# Side-chain swaps in a minibinder against IreB

The target is an IreB family regulatory phosphoprotein from Bacillota: MTDGERLKIIYSALRERGYAPVNQIVGFILSGDPTYITNHNGARSLAGRINRNELLSEIVTAYMEQFAD

The starting design is a 90-residue minibinder: SNDEKFKKFKKVMIKILFKIFKVQNGINALKKSGDDSDEAKKEIEKLKKIALPLVKKAQKYVRKELPKGDKVAKEFLEILDAIEDFIENQ

A model of the two together, with the target as the first chain:
Amino acid sequence: MTDGERLKIIYSALRERGYAPVNQIVGFILSGDPTYITNHNGARSLAGRINRNELLSEIVTAYMEQFAD
Amino acid sequence: SNDEKFKKFKKVMIKILFKIFKVQNGINALKKSGDDSDEAKKEIEKLKKIALPLVKKAQKYVRKELPKGDKVAKEFLEILDAIEDFIENQ
Repeated sequence: MTDGERLKIIYSALRERGYAPVNQIVGFILSGDPTYITNHNGARSLAGRINRNELLSEIVTAYMEQFAD
Repeated sequence: SNDEKFKKFKKVMIKILFKIFKVQNGINALKKSGDDSDEAKKEIEKLKKIALPLVKKAQKYVRKELPKGDKVAKEFLEILDAIEDFIENQ
């Protein structure tokens, strides 16, 4: 499972629990504190498997590649 | 060309985001140390004052370089606003 696939599940779990998913994910990425991520659907366990430094680089790259046809 | 402008935009954004992350890691290290002295608190506030202008610089760069109303620009600004909010409220 890729970090992108983990992030997608985490986002959905946060939304289902009424959080603002972007704010919670940003809090996790910046602090390293997994308690920003809900336990719902095993999302906190998936967050623990994410390489935070590499994920930030991948997020910027993935968004910018959407401009490349 | 648009490809060269896009490559430059990506490089600039990655550089700014990396600087923000490095400053935040300094804050994380101070918090993890358990040092609650006045000097440590002053250092955290100093680091926040370094990080927040970098976030604002990134926000301005997105607005300048990406088309107004662009979906990717909106998504970048949402992420940058969340970063700003986190840094301000920690």

The site is mostly helical. The binder's first and third helices meet two stretches of the target, one including V26, L30 and S31, the other L56, V60, Y63, M64 and F67. All structures and binding outcomes here are predictions from a modelled interface, not measurements.

Each trial swaps residues in the parent sequence, the best binder so far, and is compared with it. Only swaps that improve predicted binding are carried forward.

## Trial 1: E75R

Binder E75, in helix 3, rests against target Y63. What does reversing its charge do?

Prediction: The swap is neutral. R75 still touches Y63, which suggests that this contact depends little on charge.

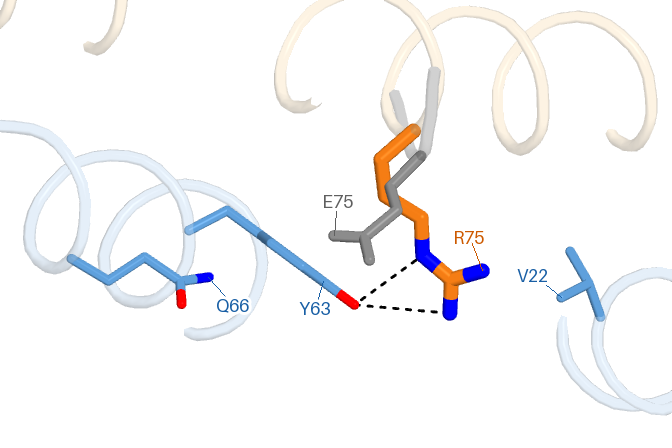
E75R near target V22, Y63 and Q66, with the old side chain gray, the new one orange and target residues blue. Throughout, dashed lines are the polar contacts of just the one model drawn; only those that persist from model to model count as bonds in the text.

## Trial 2: N28Q

In helix 1, binder N28 hydrogen-bonds to the backbone of target L30 and touches S31. What if its amide reaches one carbon farther?

Prediction: The modelled interaction gets weaker. The variant has no reliable pose, but the extra length may misalign the hydrogen bond.

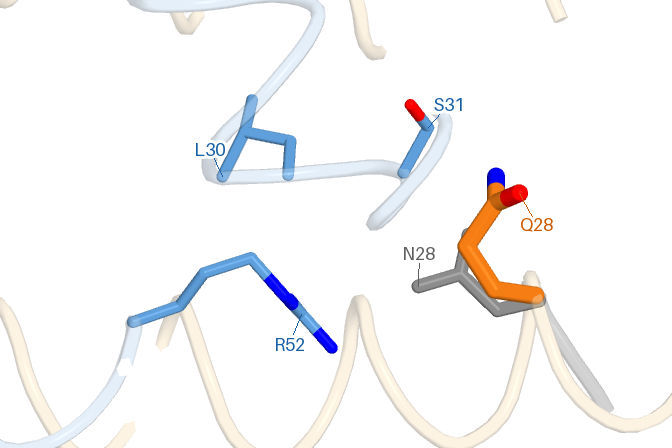
N28Q beside target L30, S31 and R52.

## Trial 3: L66V and F76W

Binder loop residue L66 touches target F67, while F76 in helix 3 meets target V60, Y63 and M64. What follows from shrinking the first and enlarging the second?

Prediction: Predicted binding is essentially unchanged. V66 only grazes target Y63, W76 meets I59, V60 and Y63, and binder F18 picks up target L56. Gains and losses may cancel.

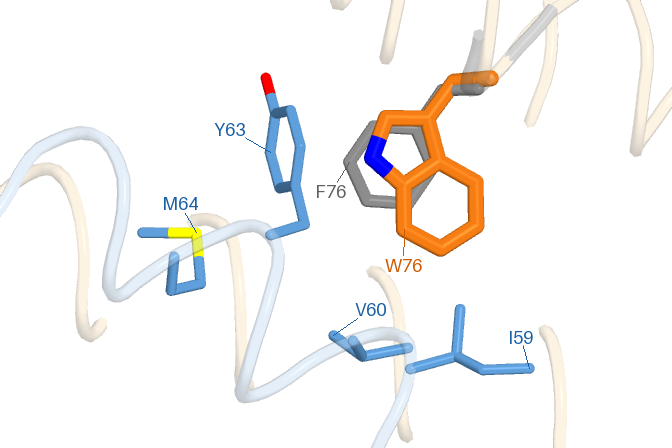
F76W among target I59, V60, Y63 and M64.

## Trial 4: K10W and V72A

Binder K10 in helix 1 lies against target T61 and M64, and V72 in helix 3 against target Y63 and F67. How do a bulky ring and a methyl group fare in their places?

Prediction: The pair is predicted to be deleterious. With the binder's placement uncertain, crowding at position 10 and lost packing at 72 are both plausible causes.

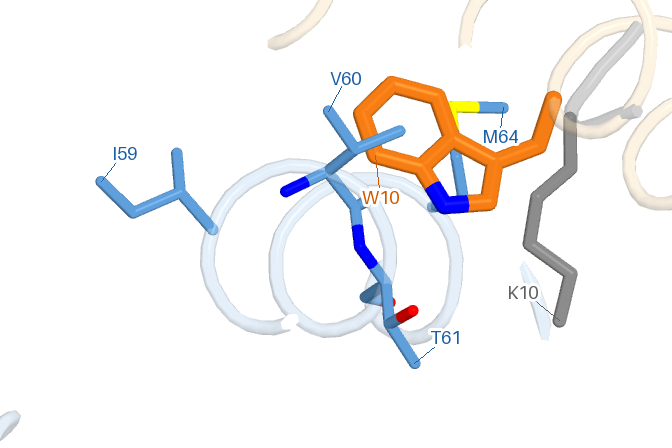
K10W overlaid on the parent's pose, near target V60, T61 and M64.

## Trial 5: I14K and Q24V

In binder helix 1, I14 contacts target V60 and Q24 contacts target L30. What happens when the first becomes charged and the second nonpolar?

Prediction: The variant is predicted to bind more weakly. No dependable pose emerges. A charge against V60 could be costly, though its effect cannot be separated from that of Q24V.

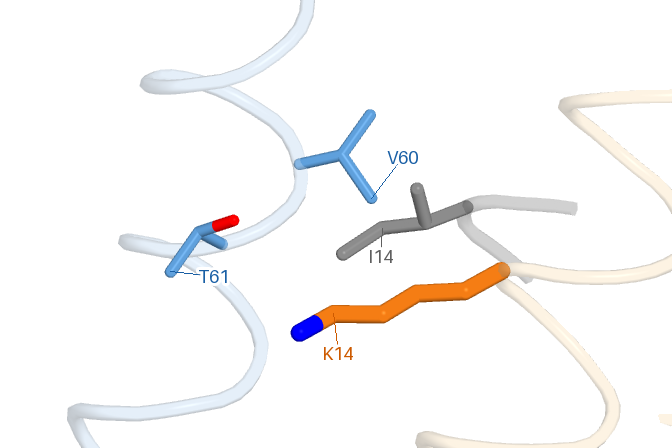
I14K beside target V60 and T61.

## Trial 6: I14S and F86M

Binder I14 touches target V60, and F86 in helix 3 covers target G27, L30, S31 and Y36. What do a small polar serine and a flexible methionine do here?

Prediction: Predicted binding is greatly reduced. The new contacts are uncertain, but the pair probably removes hydrophobic packing from two parts of the site at once.

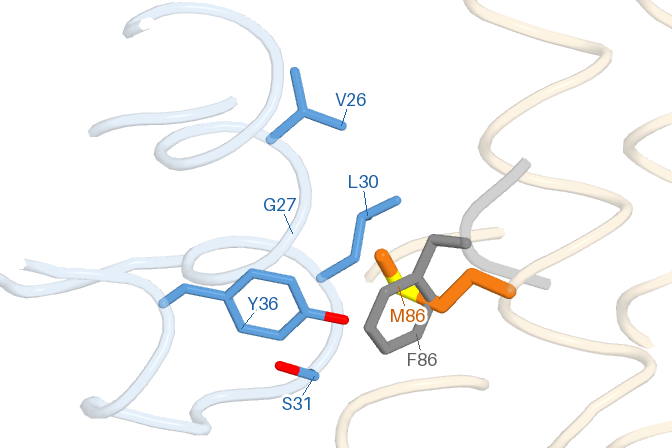
F86M near target G27, L30, S31 and Y36.

## Trial 7: F76I and E78L

In binder helix 3, F76 meets target V60, Y63 and M64, and E78 meets target V22. Does making both aliphatic matter?

Prediction: The modelled interaction stays about as strong. L78 touches V22, I76 has no consistent partner, and binder F9 loses target M64. The contacts alone do not explain why these losses are tolerated.

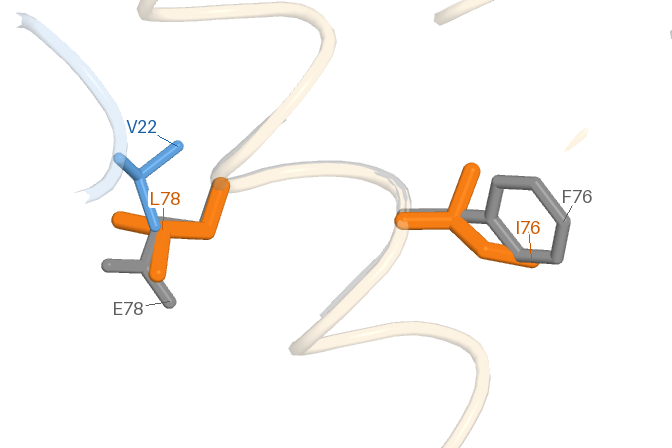
F76I and E78L with target V22, the parent overlaid on the new pose.

## Trial 8: F86L

The ring of binder F86 lies over target G27, L30, S31 and Y36. How does leucine, also hydrophobic, compare?

Prediction: Predicted binding is reduced. The complex cannot be modelled with confidence, but a smaller, branched side chain may cover the surface around G27 less well than a flat ring.

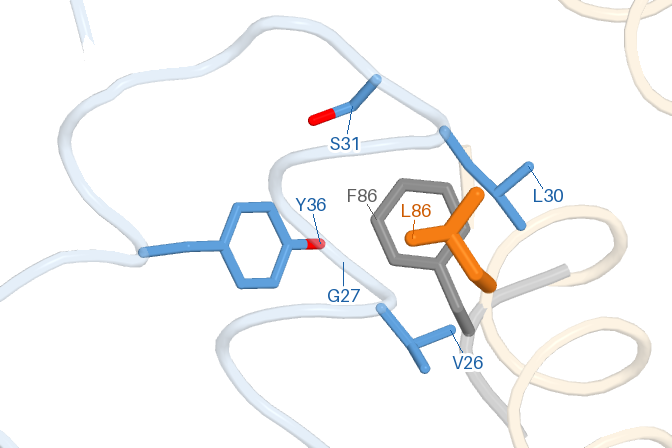
F86L near target G27, L30, S31 and Y36.

## Trial 9: L17Y

Binder L17, in helix 1, only brushes target L56 and V60. What comes of the longer reach of tyrosine?

Prediction: The modelled interaction weakens, and the pose is unresolved. Perhaps this nonpolar spot lacks room for the ring or a partner for its hydroxyl.

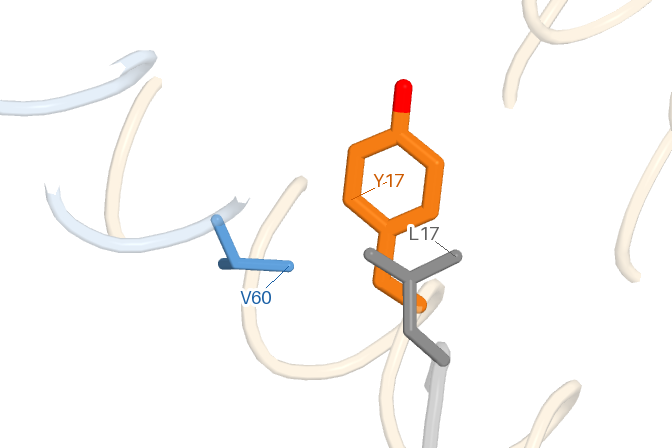
L17Y beside target V60.

## Trial 10: N28R

Binder N28 touches target S31 and hydrogen-bonds to the L30 backbone. How does arginine, another hydrogen-bond donor, serve?

Prediction: The swap is predicted to be deleterious, and yields no trustworthy pose. Glutamine and arginine are both longer than asparagine, so a short reach may be what matters.

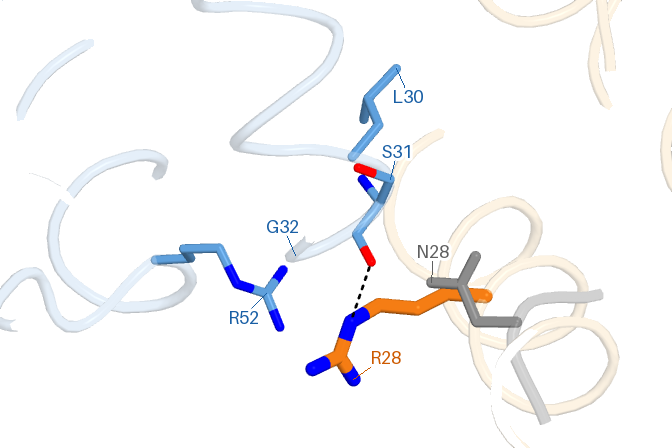
N28R near target L30, S31, G32 and R52.

## Trial 11: F21N and A82H

Binder F21 in helix 1 contacts target L30, N53 and L56, while A82 in helix 3 sits against target N23 and V26. What if the first loses a ring and the second gains one?

Prediction: Weaker binding is expected. The geometry is uncertain, and the cause could be lost hydrophobic cover at 21, crowding at 82, or both.

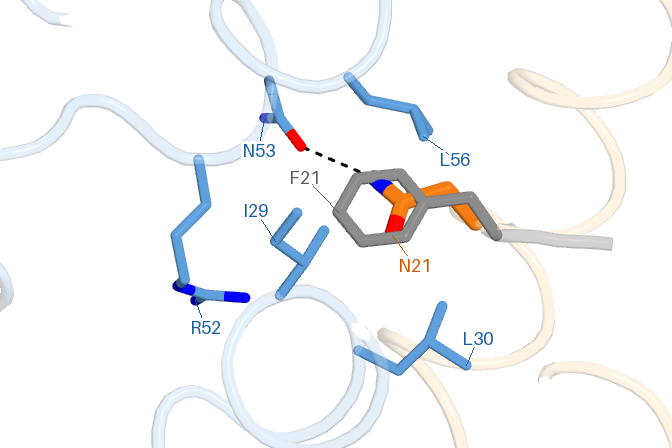
F21N among target I29, L30, R52, N53 and L56.

## Trial 12: I83N

Binder I83, in helix 3, nestles against target V26 and L30. What does a polar residue of similar size do?

Prediction: The modelled interaction gets much weaker. No reliable pose shows why, but an amide here would probably give up water without finding new hydrogen bonds.

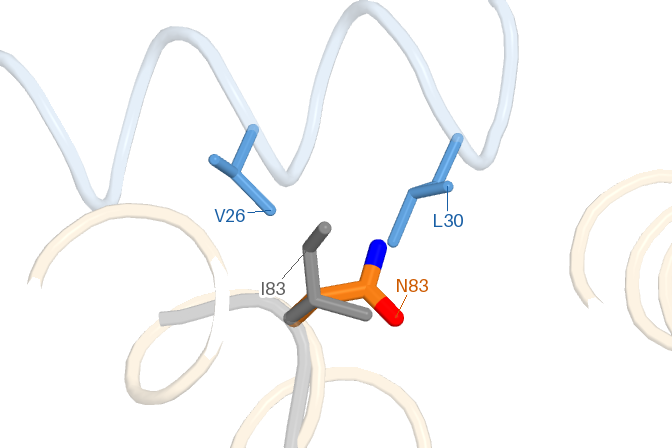
I83N overlaid on the parent's pose, beside target V26 and L30.

## Trial 13: E78L

Binder E78 leans on target V22. What does leucine do without the accompanying F76I?

Prediction: The swap is predicted to be neutral. L78 scarcely reaches V22, and binder V72 loses target Y63. Read with trial 7, this suggests that neither E78 nor F76 is essential.

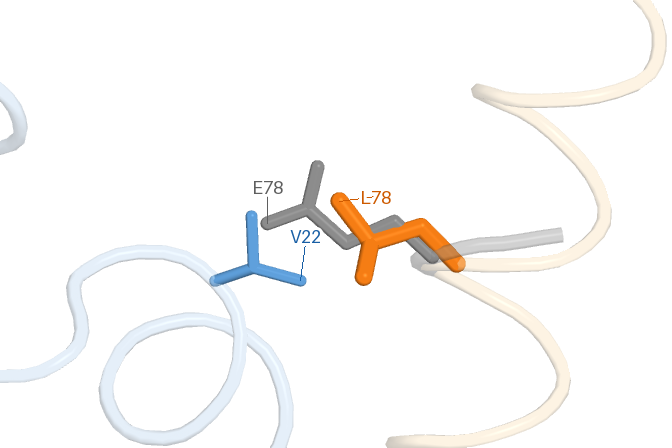
E78L beside target V22.

## Trial 14: F86W

Binder F86 spans target G27, L30, S31 and Y36. How does a larger aromatic side chain fare?

Prediction: The variant is predicted to bind far more weakly, and cannot be placed with confidence. Since leucine also falls short, this patch seems to select for the size and shape of phenylalanine.

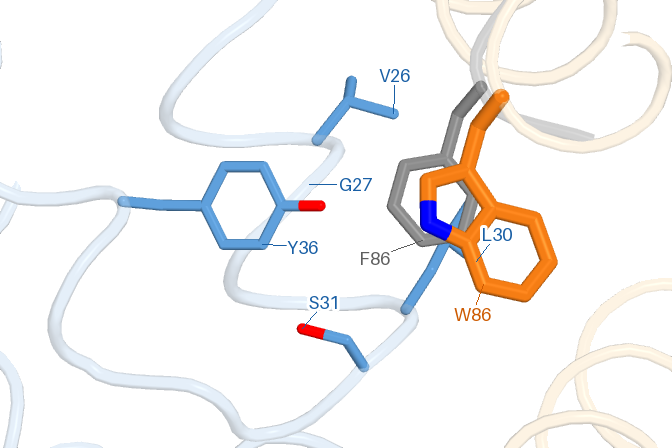
F86W overlaid on the parent's pose, near target G27, L30, S31 and Y36.

## Trial 15: I79F

Binder I79, in helix 3, contacts target Y63. What changes with an aromatic ring here?

Prediction: Predicted binding is greatly improved, and I79F joins the parent sequence. F79 keeps Y63 and reaches target V26 and I59, apparently filling hydrophobic space between the two stretches of the site. In binder helix 1, K10 and M13 now touch target V60, and I14 touches target S57, suggesting a closer fit overall.

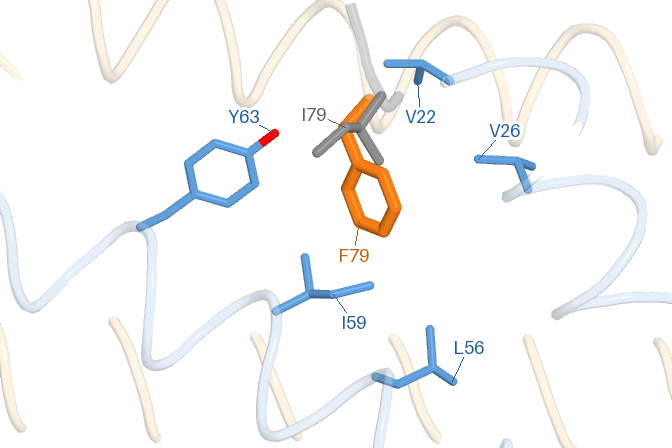
I79F among target V22, V26, L56, I59 and Y63.

## Trial 16: F6K and I14L

In binder helix 1, F6 rests on target M64 and F67, and I14 on target S57 and V60. What results from a charge at the first position and shifted branching at the second?

Prediction: The variant is predicted to bind more tightly, so both swaps are carried forward. Both positions keep their partners, and K6 adds a hydrogen bond to the target's F67 backbone and a salt bridge with its D69. Binder N2 also touches D69, while binder D3 brings a like charge close to it. Binder K10 trades packing for a hydrogen bond with target T61, and F21 loses target L30 and L56. The new polar contacts may outweigh the costs, but neither swap can be credited alone.

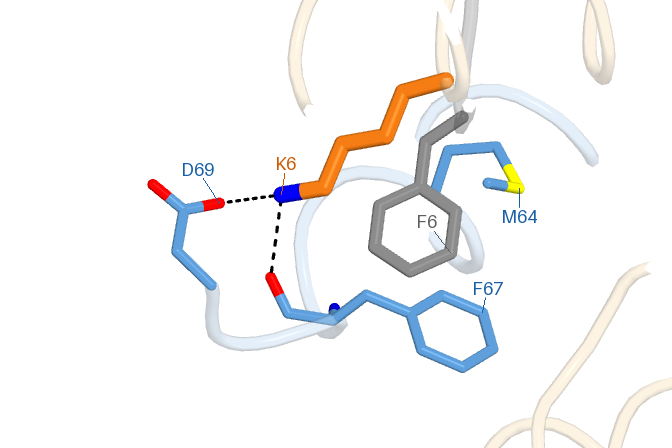
F6K near target M64, F67 and D69.

## Trial 17: F21L

In the current parent sequence, binder F21 lies against target R52 and N53. What does a smaller hydrophobic residue do?

Prediction: The modelled interaction gets stronger, and F21L is kept. L21 contacts target I29, L30, R52 and L56. Binder N25 gains a hydrogen bond to target R52, though F79 loses a contact with target L56. Leucine probably fits this largely nonpolar recess better than the rigid ring.

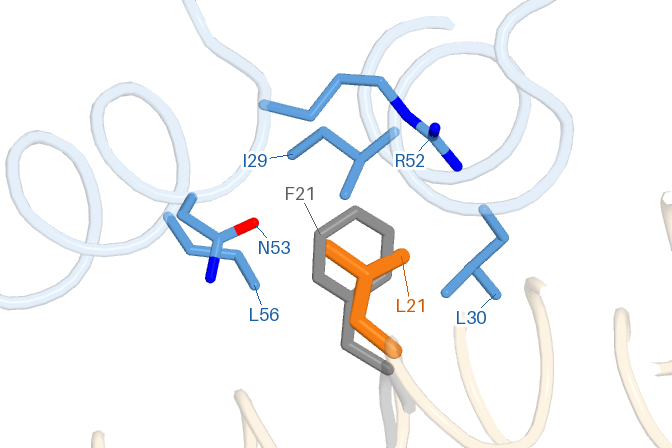
F21L among target I29, L30, R52, N53 and L56.

## What this target wants from a binder

The best design in the series carries F6K, I14L, F21L and I79F, and is predicted to bind far more tightly than the start.

Its sequence is: SNDEKKKKFKKVMLKILFKILKVQNGINALKKSGDDSDEAKKEIEKLKKIALPLVKKAQKYVRKELPKGDKVAKEFLEFLDAIEDFIENQ

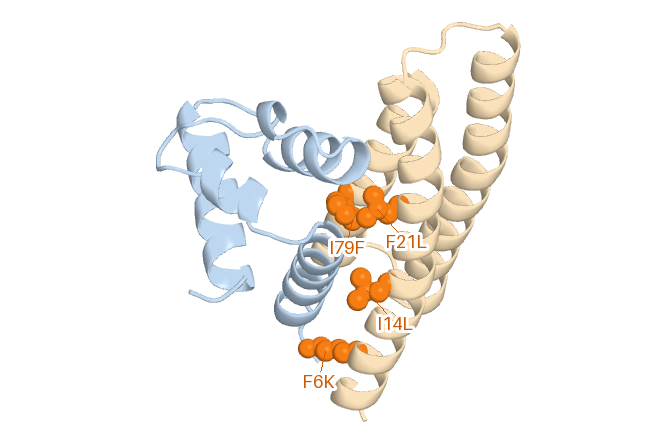
The final complex, with the target pale blue, the binder pale orange and side chains that differ from the start as orange spheres.

The predictions favor closely fitted hydrophobic side chains on binder helix 3: phenylalanine at 79 between target V26, I59 and Y63, isoleucine at 83 against V26 and L30, and phenylalanine at 86 over G27, L30 and S31.

On binder helix 1, they favor leucine at 21 and a short asparagine at 28 to bond with the target's L30 backbone. Binder K6 and L14 are supported only as a pair. In the final model, K6 retains its hydrogen bond to target F67 but not the salt bridge. Binder positions 66, 75, 76 and 78 tolerate the swaps tried.

The predictions argue against a polar residue at binder position 83, a smaller or larger one at 86, a longer one at 28, and tyrosine at 17. Polar side chains at 14 and 21, added bulk at 10 and 82, and alanine at 72 also look unfavorable, though that evidence comes only from paired swaps.